User: The target is a 3-hydroxyacyl-[acyl-carrier-protein] dehydratase from Saccharothrix, and the design is a 74-residue minibinder.

Target sequence: MLLIDRVTALTPGESVEAIKAVTYTEPWYRGSTGPDLAYPLPLLLESWNQAAAVLVLATWAAEEAADRPTTVRQVGVPMLGSYGDVTLGRPVTPGDTMVHTVRIDKAQSDTMVLSGRTCVNNNVTLTVDRGIVIRRPMELLVALRAPSAS

Starting design: QKILTMKEFIKAFNKALKEAKKENKDDDDDDGKLVFDMSRRPYYKDGRLVYTYNLTIKYKDGSKLPLTFKVVIN

Modelled complex:
């Protein structure tokens, strides 16, 4: 499920900026005619997470190229499973474009600490102070899909 | 614990959000924003990916409201 439209800036090891336009055609709005069209928080955070994953994967790929430029290596899978001091600001609705920014605050071994925000028209709609990313082996991704991957 | 669809989750979350904003007495200055900690854990059930979300809404008076949702992701 892809929840970003375009990466607009990327500096491996440092930061990323990505955008997502919110439209009425998204599946969670199907059949909705009500006044509460706020973008769901889990999907807002997942959209931000996808921007974060781009940054993390690019950072790991750059590290591998510097260490072993001639050796093919699997960089692993970023697992974002913990978030501290998340703030939710004003709602995001169809017609808005979310701008996600993500920064690496700390990197150590297979762990990164991230922070960032999502903005609409320079108004902050989400902040994440402490996103924890753990590098996991590709075998975990295969195991999650094996019985009935589609 | 019932596994929710995304639409069911949105409804439950929006209801909890409304109640949390009513209880946050100093929200006028902060534009009604909420602060929370969150974790999520994926697992696989009956051919579908499920996330368990654990949220802890943190109020300005120091009290906390823990919430747990299980949501199937398609």
């Amino acid at each position: 499920m892809l929840l970003i439209d375009r990466v607009t800036a990327l500096t491996p090891g440092e930061s990323v900026e990505a955008i997502k336009a919110v439209t009425y055609t998204e599946p969670w709005y199907r059949g909705s005619t009500g006044p509460d069209l706020a973008y769901p928080l889990p999907l807002l955070l997942e959209s931000w997470n996808q921007a974060a994953a781009v940054l993390v994967l690019a950072t790991w790929a750059a590290e591998e190229a510097a260490d072993r430029p001639t050796t093919v290596r699997q960089v692993g899978v970023p697992m974002l499973g913990s978030y501290g001091d998340v703030t939710l600001g004003r709602p995001v609705t169809p017609g808005d474009t979310m701008v996600h920014t993500v920064r690496i605050d700390k990197a150590q071994s297979d762990t990164m600490v991230l922070s960032g925000r999502t903005c609409v028209n320079n108004n902050v709609t989400l902040t994440v102070d402490r996103g924890i990313v753990i590098r996991r082996p590709m075998e975990l991704l295969v195991a999650l899909r094996a019985p009935s991957a589609s | 614990q019932k596994i929710l669809t995304m639409k069911e989750f949105i409804k439950a979350f929006n209801k909890a959000l409304k109640e949390a904003k009513k209880e946050n007495k100093d929200d006028d200055d902060d534009d009604g924003k909420l602060v929370f900690d969150m974790s999520r854990r994926p697992y696989y059930k009956d051919g579908r990916l499920v996330y368990t979300y654990n949220l802890t809404i943190k109020y300005k008076d120091g009290s906390k409201l823990p919430l747990t949702f299980k949501v199937v992701i398609n």

How does the design sit on the target?

Model: Every structure and binding effect here is computed, not measured. The binder's first strand runs along a target strand, with Leu34, Phe36, Met38 and Arg40 making backbone hydrogen bonds to the target's Leu88, Val86, Tyr83 and Gly81, respectively. Its first helix covers the target's nonpolar stretch from Pro40 to Leu43. The binder's Arg40 and Lys58 form salt bridges with the target's Glu46 and Asp85.

User: Each trial swaps binder residues and is compared with the running best, initially this design. Does Lys11Ile make a better or a worse binder?

Model: A better one, by prediction, so it becomes the running best. Neither side chain at this helix position touches the target steadily. Elsewhere, the binder's Phe13 gains contact with the target's Pro42, and Lys18 forms a salt bridge with the target's Asp36. The benefit may be indirect, through how the helix settles.

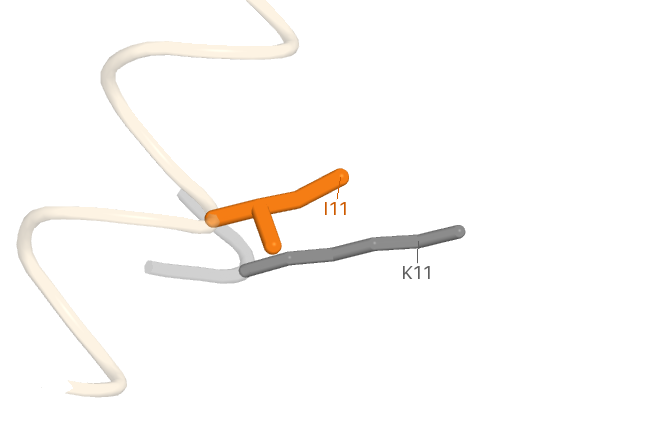
Lys11Ile, with the old side chain gray and the new one orange; target residues, blue in close-ups, are too distant to be drawn. In every panel, a dashed line is a polar contact in that particular model; the text counts only contacts that most of the models share.

User: Is binding increased, decreased or unchanged by Phe36Val with Arg40Ile?

Model: Decreased, in the prediction. Phe36 lies against the target's Leu41, Val86 and Leu88, while Arg40 pairs with the target's Glu46. Both strand residues become shorter and branched, and the variant cannot be placed reliably, so its contacts are unknown and neither swap can be singled out.

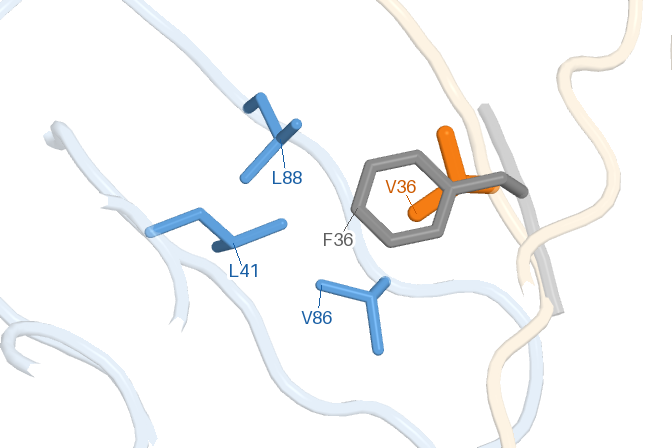
Phe36Val beside the target's Leu41, Val86 and Leu88.

User: Does Lys33Gln with Arg48Ser leave binding unchanged?

Model: Yes, predicted binding is about the same, and neither is kept. In its loop, Gln33 retains lysine's contact with the target's Thr87 and adds a hydrogen bond to the target's Leu88 backbone, while Lys18 loses its salt bridge. Position 48, on the second strand, has no lasting contact either way.

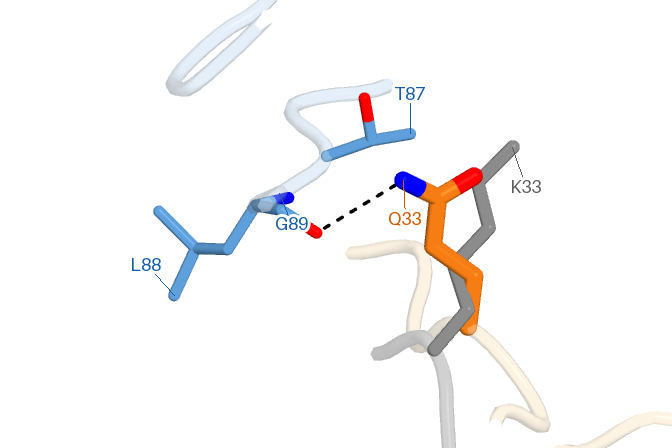
Lys33Gln with the target's Thr87, Leu88 and Gly89.

User: Is the binder better or worse with Lys18Glu?

Model: Worse, as modelled. The salt bridge to the target's Asp36 disappears, and glutamate finds no steady partner. The previous trial loses that bridge without an overall cost, so the likelier problem is putting a negative charge near an aspartate.

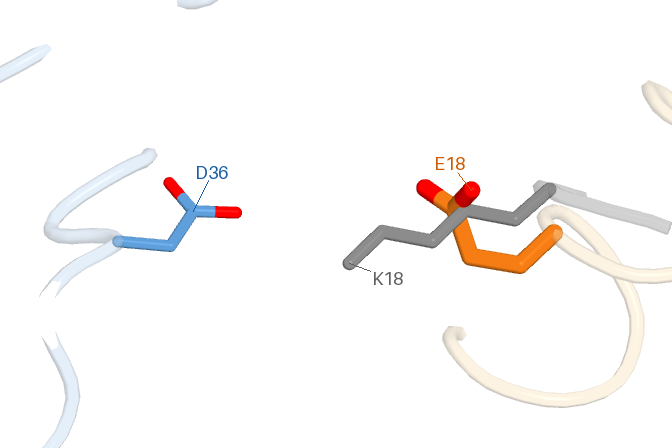
Lys18Glu and the target's Asp36.

User: How would you classify the effect of Phe9Met with Val35Ile?

Model: Predicted binding is essentially unchanged, so the running best stays. Met9 touches the target's Pro42 as phenylalanine does, and Ile35 keeps valine's contacts with the target's Asp85 and Thr87. Both swaps preserve nonpolar character, which may explain the tolerance, although Phe36 loses touch with the target's Leu88.

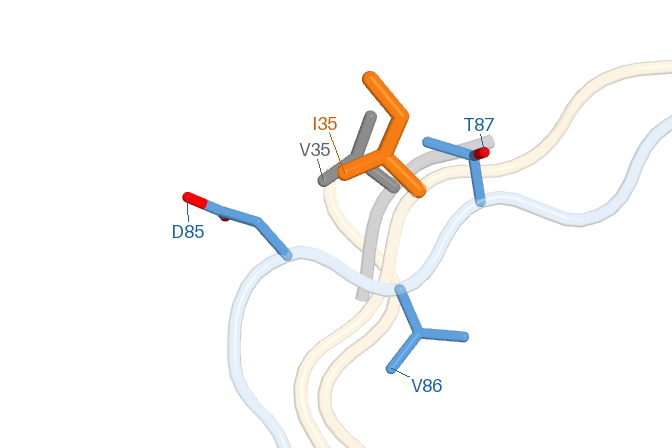
Val35Ile next to the target's Asp85, Val86 and Thr87.

User: Does binding stay the same with Phe36Ala?

Model: Yes, it is computed to be comparable, and the swap is not carried forward. Alanine gives up the ring's packing against the target's Leu41, Val86 and Leu88 but keeps the backbone hydrogen bond to Val86. Meanwhile the binder's Ile10, Met38 and Arg40 gain packing against the target's Leu43, Val86 and Glu46, respectively. These contacts may compensate for the missing ring.

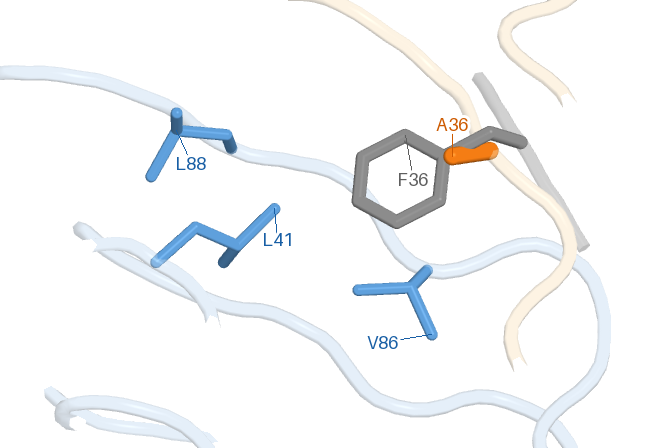
Phe36Ala facing the target's Leu41, Val86 and Leu88.

User: Do Phe36Arg and Met38Leu together give a better or a worse binder?

Model: A far worse one, by prediction, with no dependable bound arrangement. Arginine brings charge to a nonpolar patch, and leucine replaces the flexible Met38 that rests on the target's Leu45 and Tyr83. Either could be responsible.

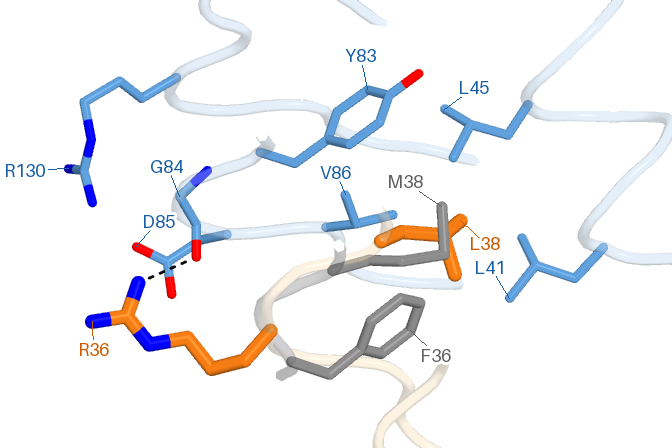
Phe36Arg and Met38Leu among target residues including Leu41, Leu45, Tyr83 and Val86.

User: With Tyr44Val, does binding rise, fall or hold?

Model: It holds in the model, and the running best stays. Tyr44, on the first strand, lies along the target's Ala143 to Ala146 and makes hydrogen bonds to the backbone there. Valine only grazes Ala143 and Leu144, and the binder's Val35 loses contact with the target's Thr87. The tyrosine's extensive contacts apparently contribute little.

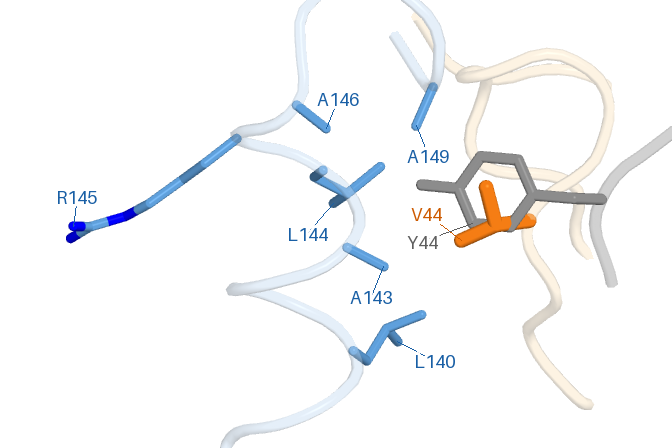
Tyr44Val near the target's Ala143, Leu144, Arg145 and Ala146.

User: Is binding unaffected by Phe13Leu?

Model: No, predicted binding goes up, and this becomes the running best. Leucine touches the same target residues as phenylalanine, Leu41 and Pro42, while Lys18's salt bridge drops out. A smaller nonpolar side chain may fit better under the helix, but the contacts alone do not explain the gain.

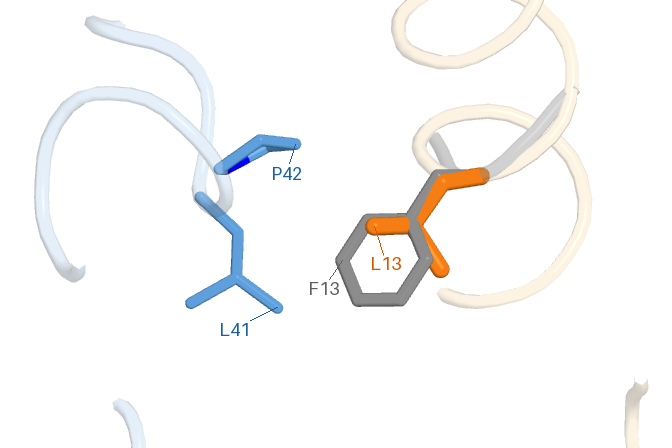
Phe13Leu against the target's Leu41 and Pro42.

User: Better or worse with Ile10Met and Gly32Ile?

Model: Far worse, the prediction says, and the variant's position is uncertain. Ile10 nestles against the target's Trp28, Pro40 and Pro42, where methionine might fit differently. Gly32 has no steady contact, but its loop may need glycine's flexibility. The trial cannot separate these explanations.

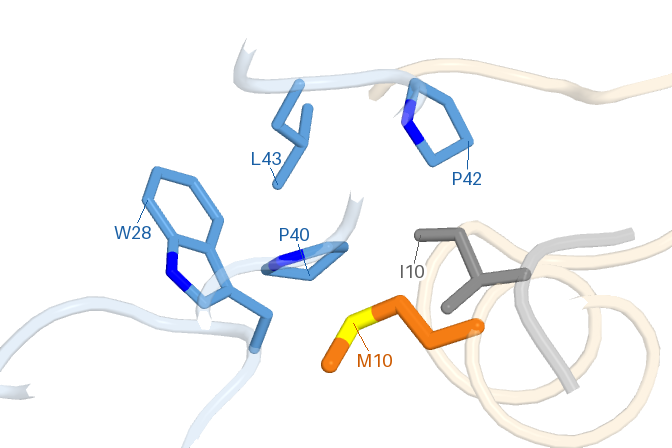
Ile10Met with the target's Trp28, Pro40, Pro42 and Leu43.

User: How do you classify Met38Gln with Arg40Gln?

Model: As a large predicted decrease, with no trustworthy complex. Glutamine puts a polar group where Met38 meets the target's Leu45 and Tyr83, and removes the charge that pairs Arg40 with the target's Glu46. The share of each is unknown.

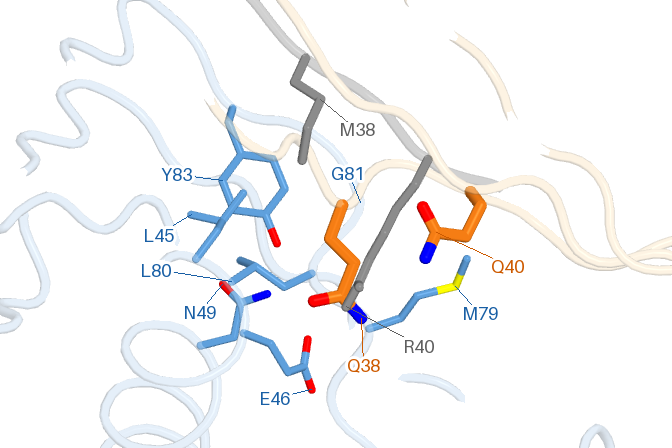
Met38Gln and Arg40Gln laid onto the earlier design's pose, near the target's Leu45, Glu46, Gly81 and Tyr83.

User: Do Met6Phe and Met38Thr leave binding as it is?

Model: No, modelled binding falls sharply, and no convincing placement emerges. In the helix, Met6 only brushes the target's Pro42, and phenylalanine adds bulk there. Threonine is shorter and more polar than Met38, so it may cover the target's Leu45 and Tyr83 poorly. Suspicion of position 38 grows, though it never changes alone in these trials.

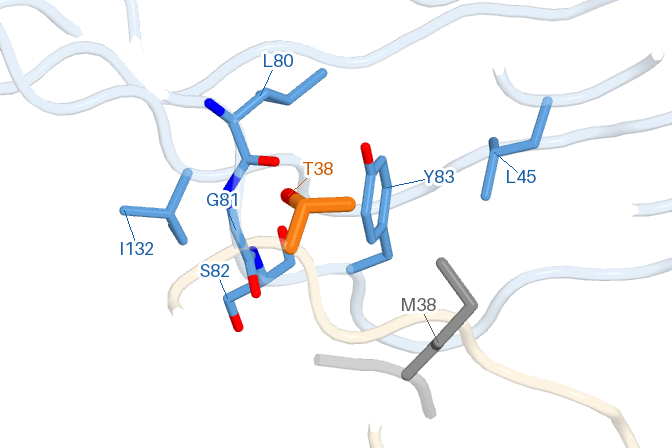
Met38Thr laid onto the earlier design's pose, near target residues including Leu45 and Tyr83.

User: Does Phe36Ser improve the binder or worsen it?

Model: It is predicted to make it far worse, leaving the binding mode unresolved. Alanine is tolerated in the earlier design with Phe13, so lost bulk alone is an unlikely explanation. Serine's hydroxyl may be unwelcome among the target's Leu41, Val86 and Leu88, or the ring may matter more now that position 13 is smaller.

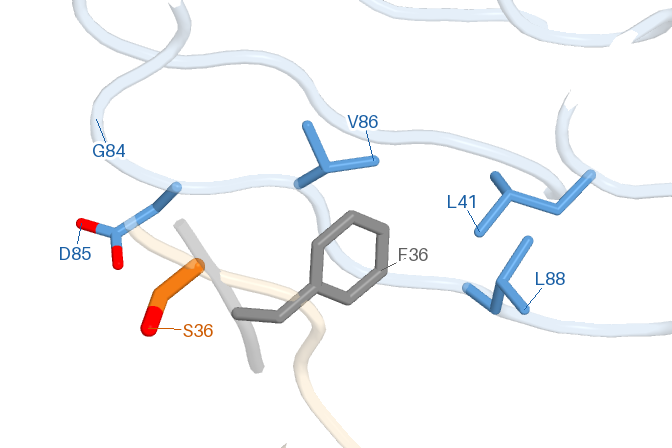
Phe36Ser with target residues including Leu41, Val86 and Leu88.

User: Increased, decreased or unchanged for Gly47Ser?

Model: Greatly decreased, as computed, with no reliable fit to the target. Gly47 makes no steady target contact, so contacts do not explain this. It sits in the loop between the first two strands, which may need a backbone shape that glycine adopts most easily.

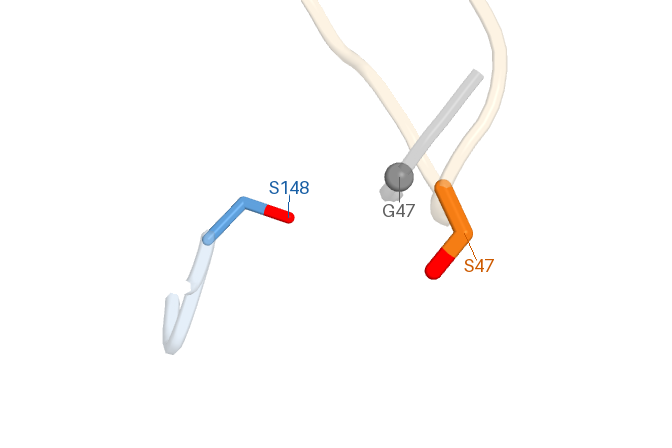
Gly47Ser laid onto the earlier design's pose, with the target's Ser148.

User: Is binding unchanged by Ile10Val, Leu34Ile and Phe36Tyr together?

Model: No, it drops steeply in the prediction, and the complex is ill-defined. Valine shortens the side chain facing the target's Trp28, Pro40 and Pro42. Isoleucine moves a branch next to the backbone that bonds with the target's Leu88, and tyrosine brings a hydroxyl to the nonpolar patch. Each is a modest change, and any could contribute.

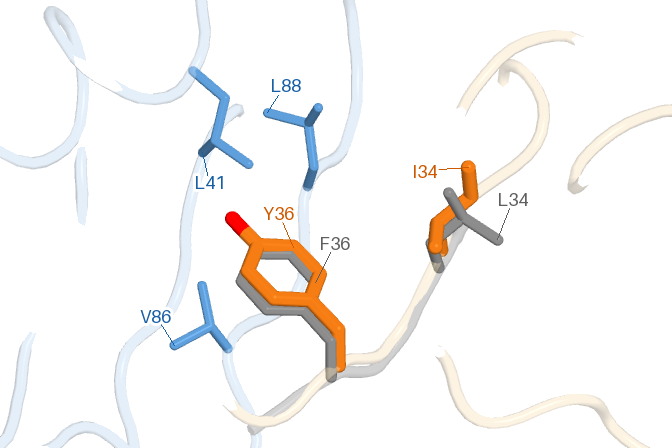
Phe36Tyr and Leu34Ile by the target's Leu41, Val86 and Leu88.

User: Do Val35Thr, Arg40Leu and Arg48Lys make a better or a worse binder?

Model: A better one, by prediction, and all three join the running best. Thr35 still touches the target's Asp85 and adds a hydrogen bond to its Thr87, which suits this polar side of the strand. Leu40 gives up the Glu46 salt bridge and a bond to the target's Leu80 backbone, but keeps the Gly81 backbone bond and leans on the target's Tyr83. Position 48 still has no steady contact. No single swap can be credited, but the salt bridge appears dispensable.

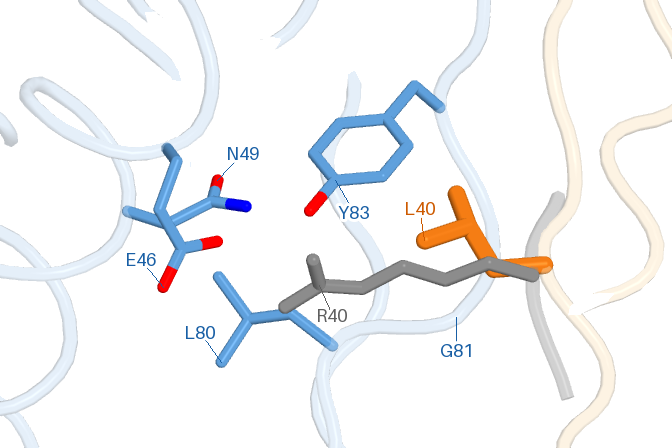
Arg40Leu with target residues including Glu46, Gly81 and Tyr83.

User: How would you classify Asp31Tyr with Leu67Val?

Model: As an increase in predicted binding, so both are carried forward. Asp31 has no steady partner, whereas tyrosine reaches from that loop to the target's Gly89, Arg90 and Pro91. Position 67, on the third strand, has no steady contact before or after. The helix contacts also change: Asn14 gains packing on the target's Pro40 and Pro42 and a hydrogen bond to its Leu41 backbone, while Phe9, Ile10 and Leu13 lose some packing. The ring is a plausible contributor, though its effect is not isolated.

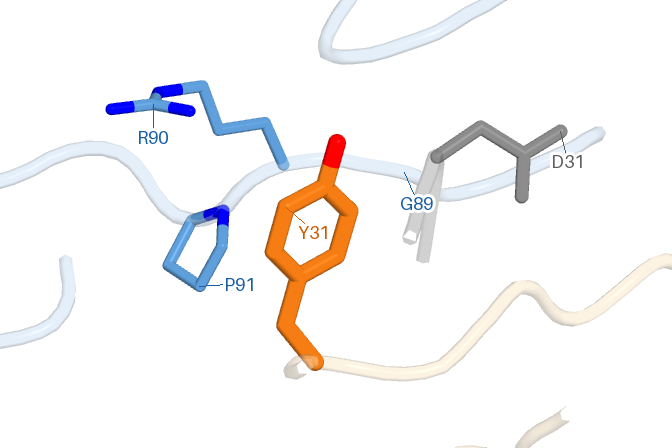
Asp31Tyr with the target's Gly89, Arg90 and Pro91, the old binder laid onto the new pose.

User: Does Lys7Asp with Lys18Thr leave binding unchanged?

Model: No, computed binding goes up, and both are kept. Position 7 has no steady contact either way. Lys18, paired again with the target's Asp36 in the running best, gives way to a threonine that just skims the target's Leu41. The binder's Lys21 trades packing on the target's Leu88 and Gly89 for a hydrogen bond to the Leu88 backbone, and Tyr31 leaves Gly89. These changes do not clearly explain the gain, but position 18 apparently needs no positive charge.

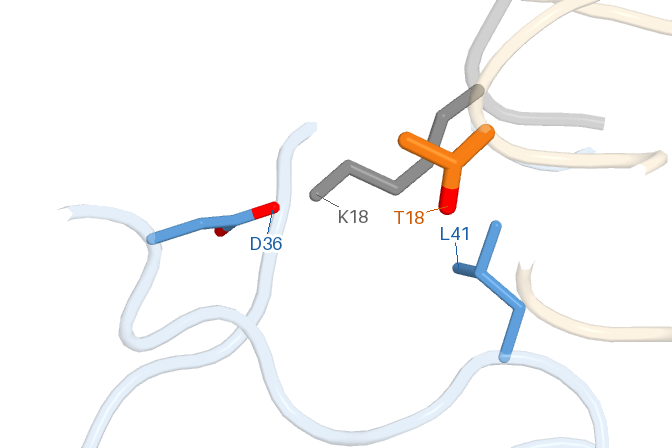
Lys18Thr with the target's Asp36 and Leu41.

User: Which design is best overall?

Model: This last one, predicted to bind far better than the start, with a confidently modelled interface. It carries Lys7Asp, Lys11Ile, Phe13Leu, Lys18Thr, Asp31Tyr, Val35Thr, Arg40Leu, Arg48Lys and Leu67Val.

Final design: QKILTMDEFIIALNKALTEAKKENKDDDDDYGKLTFDMSLRPYYKDGKLVYTYNLTIKYKDGSKLPVTFKVVIN

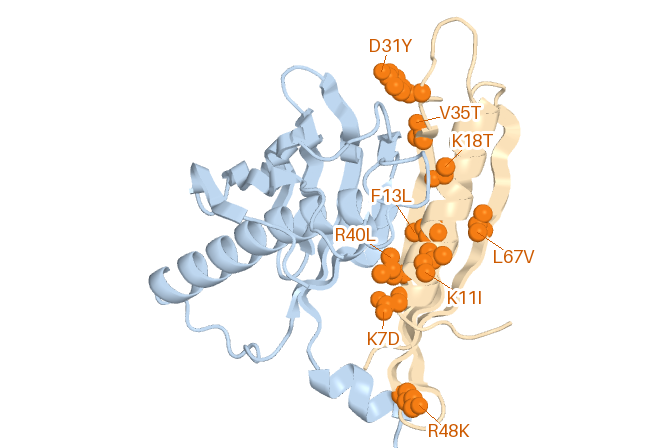
The whole final complex, with the target pale blue, the binder pale orange and side chains that differ from the start as orange spheres.

User: What does this target want from a binder?

Model: The predictions favor a strand whose positions 34, 36, 38 and 40 pair with the target's backbone between Gly81 and Leu88. They favor nonpolar side chains at 36 and 38, with phenylalanine and methionine the safest choices, and accommodate Thr35 and Leu40. On the helix, they favor Ile10, Ile11, Leu13 and Leu17 over the target's Trp28, Leu41 to Leu43, and Leu88, with Asn14 bonding to its backbone.

Tyr31 against the target's Arg90 and Pro91 looks useful, and Lys58 keeps its salt bridge with the target's Asp85, while the bridges to Asp36 and Glu46 appear optional. The predictions argue against glutamate at binder position 18, serine at 36 and serine in place of Gly47. More tentatively, since those swaps come in combinations, they discourage replacing Ile10, Gly32 or Met38.